The target is the addiction module antidote protein, HigA family, from Nitrospira sp.

Target sequence: MKDLIGQPIHPGEVLGEVYMKSAQPPLSVRDVAESIDVSPRELVNFLEGQRPATMPLAARLAMRFRTTPAYWLGLQALYDTRSHASKLATVRPLTTKQPRR

Starting binder: MNVKSLTYQEIMKMIREFIKRATEGDMETLEAEYEKMSKMIEESGVDEEEKRFLERLLYTFFEVNAMFFALFARADEEDD

Predicted complex (target, then binder):
Amino acid sequence: MKDLIGQPIHPGEVLGEVYMKSAQPPLSVRDVAESIDVSPRELVNFLEGQRPATMPLAARLAMRFRTTPAYWLGLQALYDTRSHASKLATVRPLTTKQPRR
Amino acid sequence: MNVKSLTYQEIMKMIREFIKRATEGDMETLEAEYEKMSKMIEESGVDEEEKRFLERLLYTFFEVNAMFFALFARADEEDD
Repeated sequence: MKDLIGQPIHPGEVLGEVYMKSAQPPLSVRDVAESIDVSPRELVNFLEGQRPATMPLAARLAMRFRTTPAYWLGLQALYDTRSHASKLATVRPLTTKQPRR
Repeated sequence: MNVKSLTYQEIMKMIREFIKRATEGDMETLEAEYEKMSKMIEESGVDEEEKRFLERLLYTFFEVNAMFFALFARADEEDD
């Protein structure tokens, strides 16, 4: 097993690499954006990792690519967990109602 | 099958099939298929940069499905 943690991939990279480039014929940004009813700009931002897979986007992707919304949300959750681990370590718990008392 | 002659796109097609099976299988099947695919990628003729990306991609799919299994296994009564 490699020493790498298995760095998670943004769900936008999954869409681009696994579903768009591997399709026959390959799917363009414009074709996909139209099919899921989002602007090409919004789709490009997602593909480039600038936007998360939100529930509305996950649902649209699930319908278009015959997955579940949970699949896309799971990819996003994994990405967020791994990408934010160091940031979370520097952030204090924000709740004032914790049972610490 | 000649693993050395597999192309990047052919491996991507196999990864898509892994995704489908991973969502319908159990944890033991998931682990076995992950190991088979990982070895196939390692033995393929694609370049090292492509191998690293494909292995990260495969591991990401393995993790997301394992996470779903773990979520269902977190029932308090079952975890003791």

Every structure and every effect on binding here is a computer prediction, not a measurement.

## Round 1: position 61

We begin with Phe61→Tyr, in the binder's third helix, where the phenylalanine rests against the target's Val14, Val18, Tyr71 and Leu75. The edit ranks worse, so we keep the starting design.

The tyrosine hydrogen-bonds to Tyr71 and keeps Leu75, but loses both valines. Its hydroxyl probably suits this greasy patch poorly.

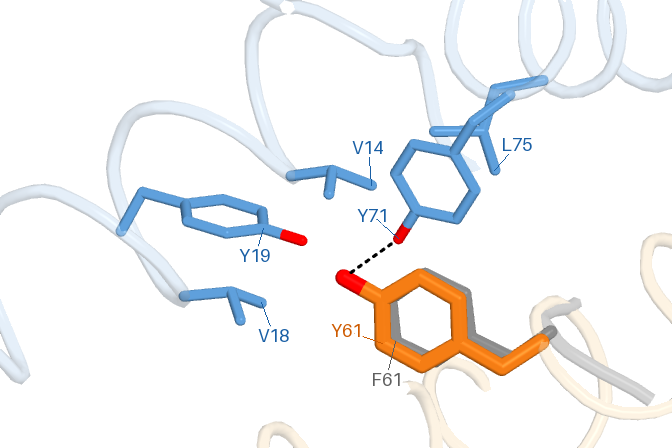
Phe61→Tyr beside target Val14, Val18, Tyr71 and Leu75, with the old side chain gray, the new one orange and the target's residues blue. Dashes in these pictures mark polar contacts in a single prediction; the text follows the consensus of the predictions, so the two can differ.

## Round 2: positions 19 and 59

Next come Ile19→Met and Tyr59→Phe. In the binder's first helix, Ile19 leans on target Tyr71, while Tyr59 has no steady partner. The ranking holds about level, and neither edit is kept.

Methionine takes over the same contact, and Phe59 meets the target's Leu4 and Ile5, apparently to little net effect.

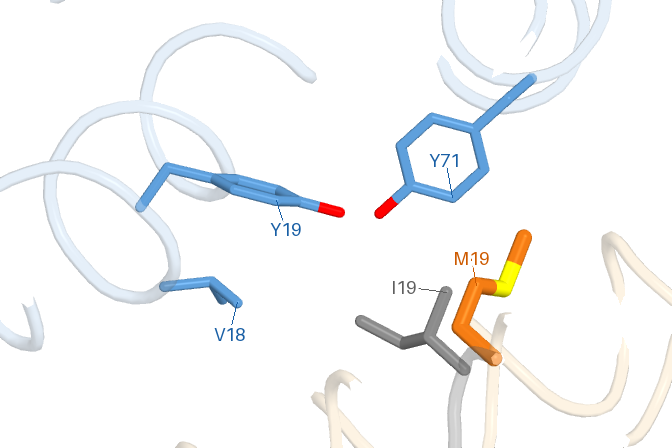
Ile19→Met near target Val18, Tyr19 and Tyr71.

## Round 3: position 63

Glu63→Leu replaces a third-helix residue that touches target Leu78 and forms a salt bridge with target Arg82. Predicted binding is essentially unchanged, and the glutamate stays.

Leucine keeps Leu78 but gives up the charge pair, suggesting that the bridge is dispensable or that hydrophobic contact makes up for it.

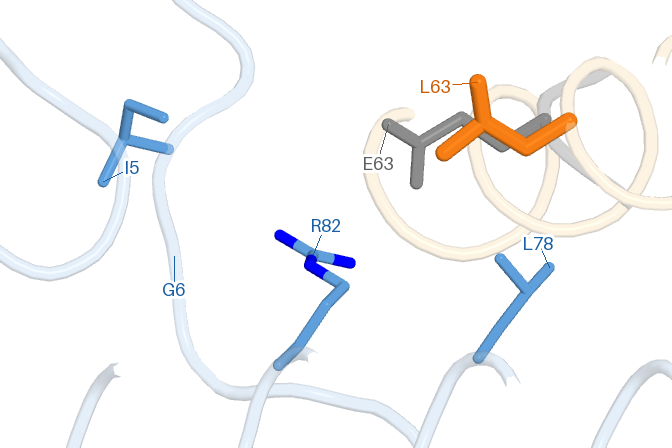
Glu63→Leu with target Leu78 and Arg82.

## Round 4: positions 53, 61 and 62

Now we try Phe53→Tyr, Phe61→Ile and Phe62→Tyr, all in the third helix. Phe53 lies against target Glu17, Phe61 covers the greasy patch, and Phe62 has no lasting target contact. The result is a predicted gain, and all three enter the current lead.

Tyr53 reaches both Glu13 and Glu17 on the target, hydrogen-bonding to Glu13. Ile61 only grazes Tyr71, and Tyr62 finds no partner. The new hydrogen bond is a plausible explanation, but we cannot separate the three edits.

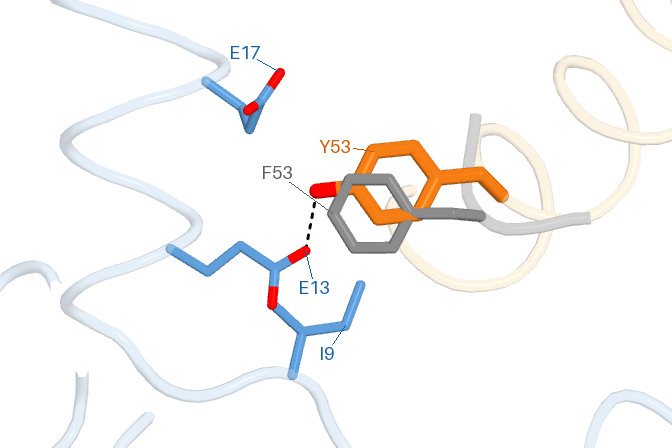
Phe53→Tyr beside target Ile9, Glu13 and Glu17.

## Round 5: position 57

One helical turn beyond Tyr53, Leu57→Tyr enlarges a side chain nestled against the target's Ile9 and Val18. This ranks worse than the current lead and is dropped.

The ring adds target Glu13, Val14 and Glu17, with a hydrogen bond to Glu13. But the binder shifts, and its Tyr53 stops resting on the two glutamates. The larger residue seems to crowd out its neighbour.

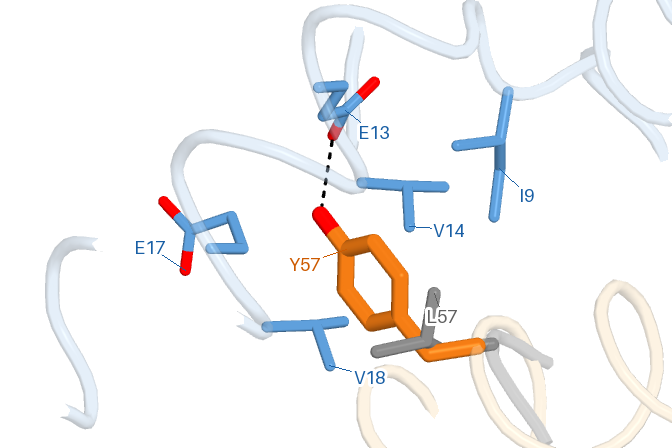
Leu57→Tyr with target Ile9, Glu13, Val14, Glu17 and Val18, the old binder laid onto the new pose.

## Round 6: positions 11, 19 and 64

This round combines Ile11→Leu, Ile19→Glu and Val64→Tyr. Ile11 has no steady target contact, Ile19 touches target Tyr71, and Val64 sits among the target's Tyr71, Gly74, Leu75 and Leu78. We get a large predicted loss and keep none of them.

Leu11 remains unengaged, and Glu19 hydrogen-bonds to target Tyr19. Tyr64 reaches Ala70 and bonds to the Tyr71 backbone, but leaves both leucines. Binder Arg16 also loses its hydrogen bonds to target Val18 and Ser22. Added bulk and charge may both disturb the fit.

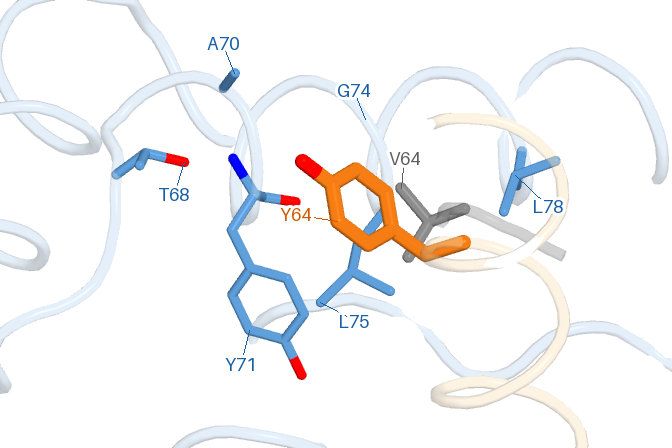
Val64→Tyr among target Ala70, Tyr71, Gly74, Leu75 and Leu78.

## Round 7: position 77

Glu77→Asn alters a residue near the binder's C-terminus with no stable target contact. The design ranks about the same, so we leave the edit behind.

Asparagine finds no partner either, which likely explains the indifference.

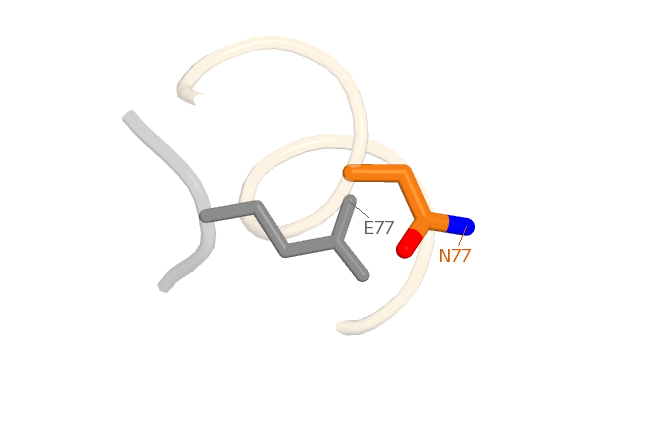
Glu77→Asn, the old binder laid onto the new pose, with no target residue close enough to draw.

## Round 8: positions 42, 67 and 78

Here the binder receives Glu42→Asp, Met67→Phe and Glu78→Thr. Only Met67 steadily touches the target, at Gly74. There is no clear predicted gain or loss, and the current lead stands.

None of the new residues holds a contact, so the methionine's touch on Gly74 may matter little.

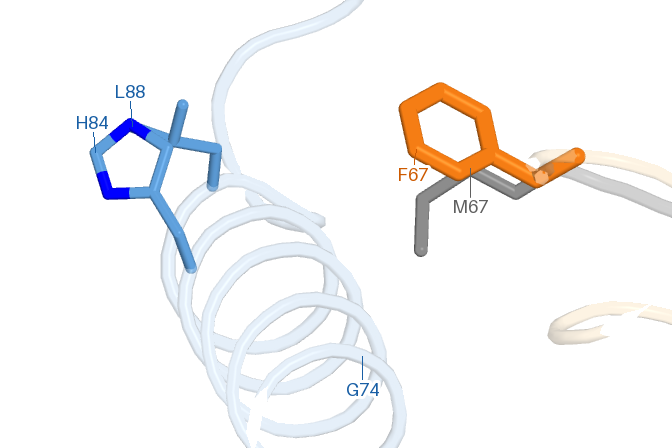
Met67→Phe with target Gly74, His84 and Leu88.

## Round 9: positions 53, 63 and 68

Consider Tyr53→Leu, Glu63→Ile and Phe68→Tyr. Tyr53 engages the target's Glu13 and Glu17, Glu63 touches Leu78, and Phe68 covers Ala70 and Gly74. The trio ranks far worse and is discarded.

Leu53 merely brushes the glutamates and cannot hydrogen-bond to them. Ile63 retains Leu78, while Tyr68 holds only Ala70. Since leucine was tolerated at 63, suspicion falls more on the other two edits.

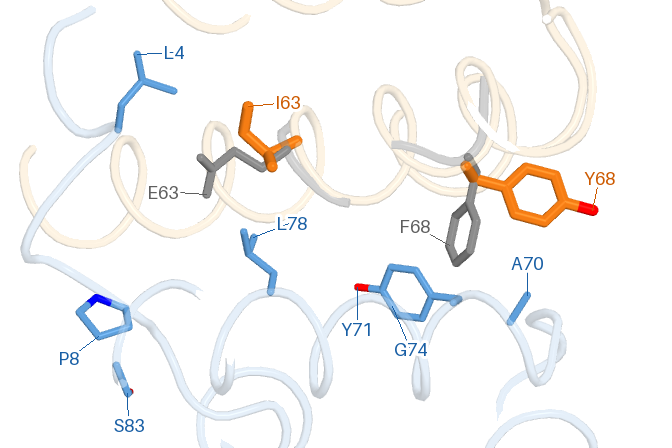
Glu63→Ile and Phe68→Tyr near target Ala70, Gly74 and Leu78.

## Round 10: positions 34, 53 and 67

We turn to Tyr34→Phe, Tyr53→Val and Met67→Asn. Tyr34, in the second helix, skims target Leu4. Tyr53 bonds to target Glu13, and Met67 meets Gly74. A predicted loss follows, so the current lead is unchanged.

All three replacements lack steady target contact. Removing Tyr53 again accompanies a loss, which supports its importance without proving it.

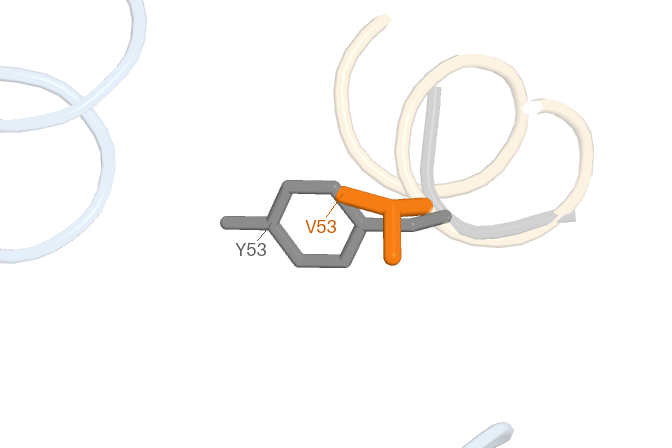
Tyr53→Val, the old binder laid onto the new pose, with no target residue near enough to show.

## Round 11: positions 9 and 55

The edits are Gln9→Arg and Glu55→Arg. From the first helix, Gln9 lightly touches target Lys21 and Ser22, while Glu55 just reaches target Leu4. Together they rank better, and both join the current lead.

Arg9 hydrogen-bonds to the target backbone at Lys21, Ser22 and Ala23, and lies along Ser22 and Gln24. A target helix ends here, and arginine is well suited to the free carbonyls at such an end. Arg55 remains marginal, making Arg9 the likelier contributor, though the change in charge could also matter.

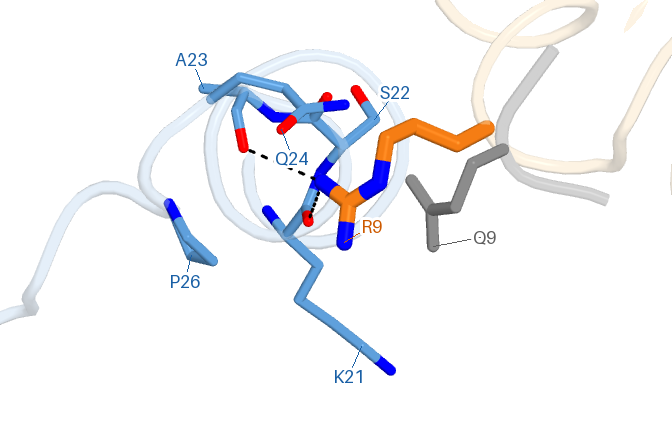
Gln9→Arg beside target Lys21, Ser22, Ala23 and Gln24.

## Round 12: position 20

Lys20→Leu changes a first-helix residue with no regular target partner. The ranking hardly moves, and lysine stays.

Leucine only grazes target Arg66, presumably too lightly to count.

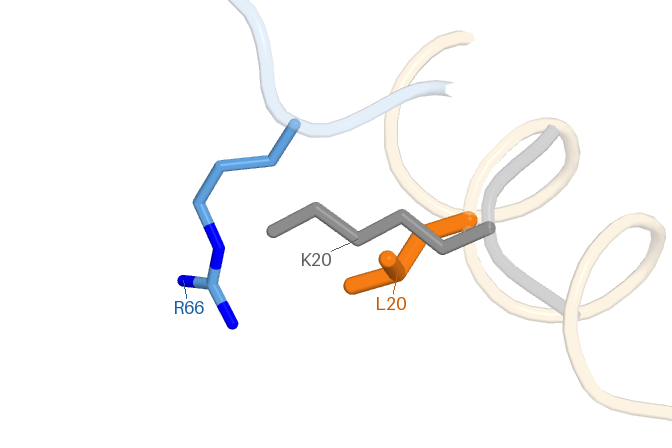
Lys20→Leu near target Arg66.

## Round 13: position 55

With Arg55→Phe, we revisit a residue in faint contact with target Leu4. The prediction is about even, so arginine is retained.

Phenylalanine's contact is just as faint. Elsewhere, binder Lys13 bonds to target Gln24 and Tyr53 reaches target Ile9, while Val64 loses target Leu78. Position 55 does not appear to need a positive charge.

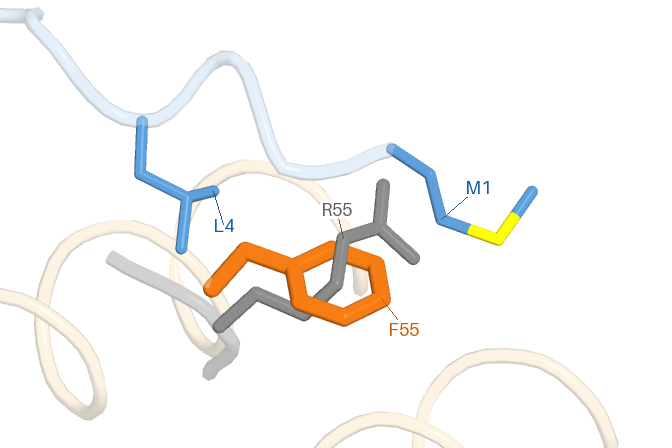
Arg55→Phe beside target Met1 and Leu4.

## Round 14: positions 9 and 16

Now take Arg9→Gln and Arg16→Tyr. Arg9 binds the target backbone from Lys21 to Ala23. Arg16 rests on target Val18 and Tyr19, hydrogen-bonding to Ser22 and the Val18 backbone. The pair ranks worse, and both arginines stay.

Gln9 scarcely reaches Lys21, and Tyr16 keeps the packing but neither hydrogen bond. Losing this polar network probably explains the result, although we cannot divide the cost between the edits.

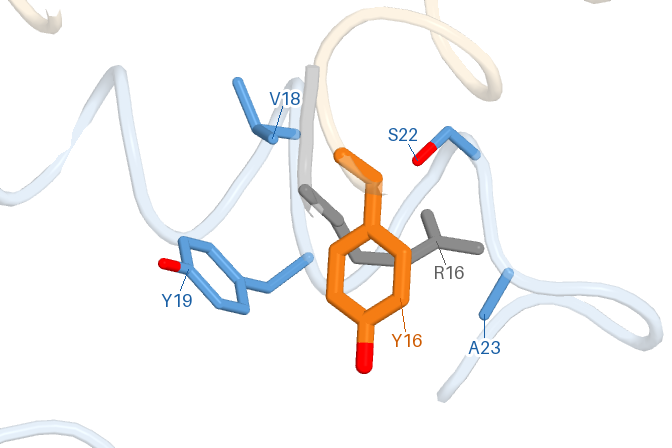
Arg16→Tyr with target Val18, Tyr19, Ser22 and Ala23.

## Round 15: position 19

Ile19→Ala shrinks a binder side chain that lies against the target's Tyr19 and Tyr71. This brings a predicted gain, and the design becomes the current lead.

Alanine makes only slight contact with either ring, so the contacts do not explain the gain. Perhaps a small, helix-friendly residue lets the surrounding surfaces settle together more comfortably.

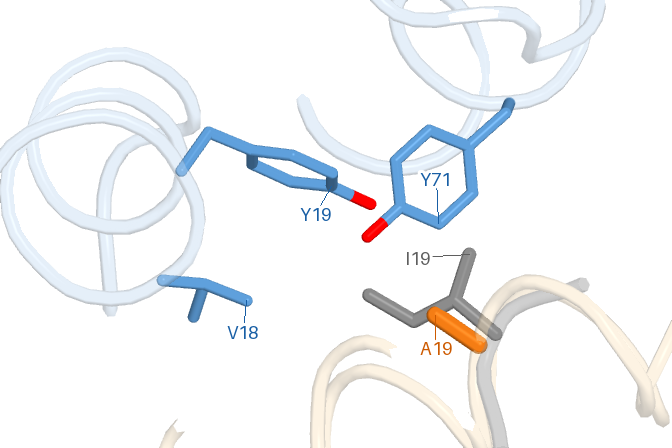
Ile19→Ala near target Val18, Tyr19 and Tyr71.

## Round 16: positions 56, 63 and 68

Along the third helix we make Arg56→Glu, Glu63→Lys and Phe68→Trp. Arg56 touches target Ile9 and bonds to the Gln7 backbone. Glu63 meets Leu78 and pairs with Arg82, and Phe68 covers Ala70 and Gly74. The combination ranks worse and is set aside.

Glu56 takes over the salt bridge with Arg82 but loses the Gln7 bond. Lys63 keeps Leu78, and Trp68 adds a bond to the Ala70 backbone. Meanwhile, binder Arg16 loses its bond to target Ser22, and Val64 leaves target Leu78. The new bonds seem not to repay the lost contacts.

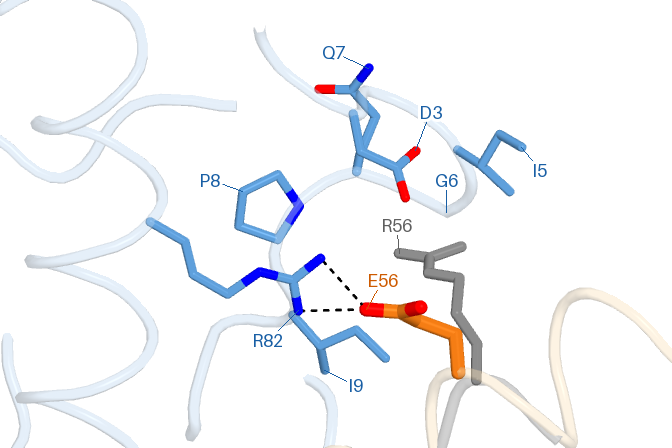
Arg56→Glu with target Gly6, Gln7, Ile9 and Arg82.

## Round 17: positions 8, 23 and 64

This time we combine Tyr8→Arg, Thr23→Glu and Val64→Tyr. Tyr8 brushes target Glu17, Thr23 has no steady partner, and Val64 contacts target Tyr71, Gly74, Leu75 and Leu78. The design ranks level with the current lead, which we keep.

Arg8 forms a salt bridge with Glu17, and Glu23 hydrogen-bonds to target Thr68. Tyr64 bonds to the backbone of Ala70 and Tyr71 but leaves Leu78, while binder Phe68 loses Ala70. Helpful and harmful changes may be cancelling.

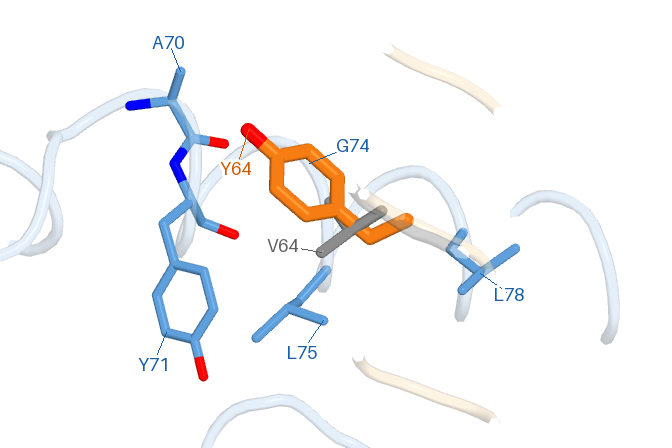
Val64→Tyr against target Ala70, Tyr71, Gly74, Leu75 and Leu78.

## Round 18: position 64

Now Val64→Tyr comes alone, replacing those same contacts with the target helix. The outcome is a predicted loss, so valine stays.

Tyrosine reaches Ala70 and bonds to the Tyr71 backbone, but abandons Leu75 and Leu78. Binder Met67 picks up Leu78, while Phe68 loses Ala70. A compact side chain seems to fit better here. By comparison, Arg8 and Glu23 together probably offset this cost in the previous round.

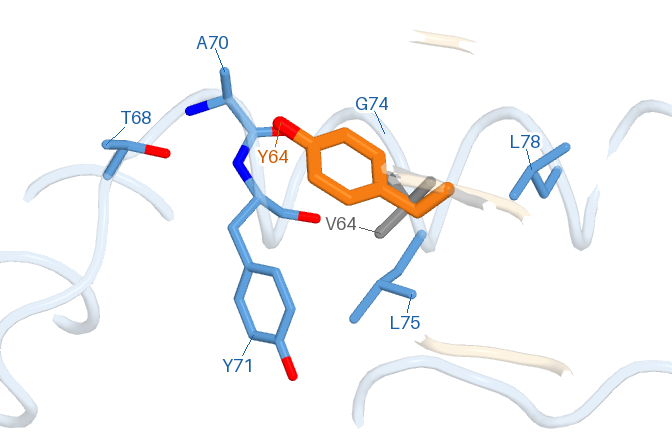
Val64→Tyr alongside target Ala70, Tyr71, Gly74, Leu75 and Leu78.

## Round 19: position 16

Arg16→Glu reverses the charge of the residue that rests on target Val18 and Tyr19 and bonds to Ser22 and the Val18 backbone. It ranks worse and is not kept.

Glutamate preserves the packing and the Ser22 bond, and binder Arg9 gains a bond to target Gln24. But the Val18 backbone bond disappears, as it did with tyrosine. Arginine's ability to donate a hydrogen bond there probably matters.

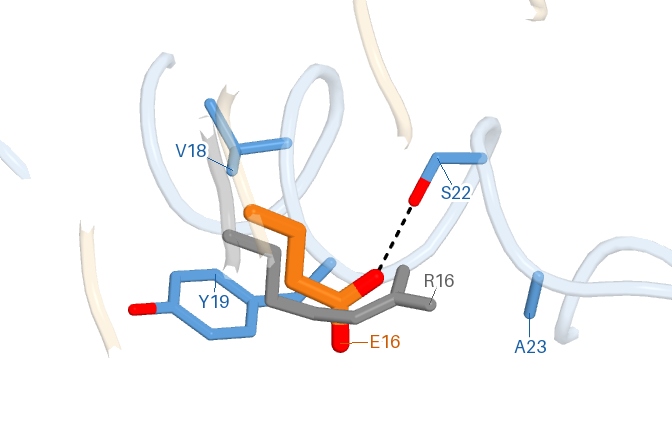
Arg16→Glu with target Val18, Tyr19, Ser22 and Ala23.

## What this target wants

The best design is the lead from round 15, carrying Gln9→Arg, Ile19→Ala, Phe53→Tyr, Glu55→Arg, Phe61→Ile and Phe62→Tyr. It ranks far better than the start, and its interface is predicted with confidence.

Final sequence: MNVKSLTYREIMKMIREFAKRATEGDMETLEAEYEKMSKMIEESGVDEEEKRYLRRLLYTIYEVNAMFFALFARADEEDD

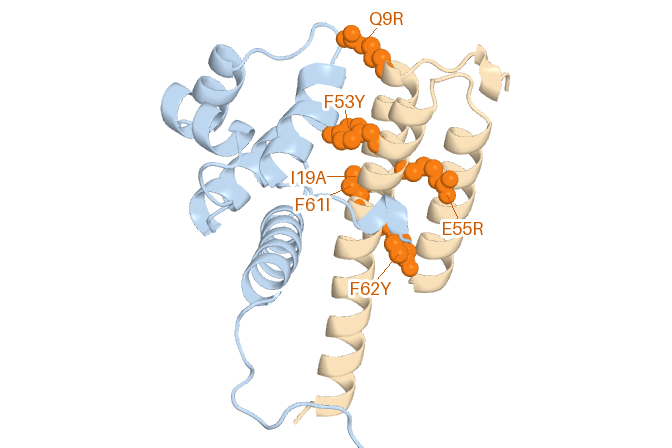
The final complex, with the target pale blue, the binder pale orange and the side chains that differ from the start as orange spheres.

On the binder's first helix, the predictions favor long hydrogen-bond donors: Arg9 at the target's Ala23 backbone, and Arg16 at Val18 and Ser22. Between them, hydrophobic Met12 and Ile15 cover target Val18, while position 19 does best with a small alanine.

On the third helix, they favor Tyr53 bonding to target Glu13, and Arg56 reaching the Gln7 backbone. Compact hydrophobic residues suit the middle, with Leu57 against target Ile9 and Val18, and Val64 against Tyr71, Gly74, Leu75 and Leu78. Phe68 covers target Ala70 and Gly74, while the salt bridge from Glu63 appears optional.

The predictions argue against tyrosine at binder positions 57, 61 or 64, against glutamate at 16 and, less directly, against giving up Tyr53. An added hydrogen bond is no assurance of a predicted gain when the side chain that brings it displaces existing packing.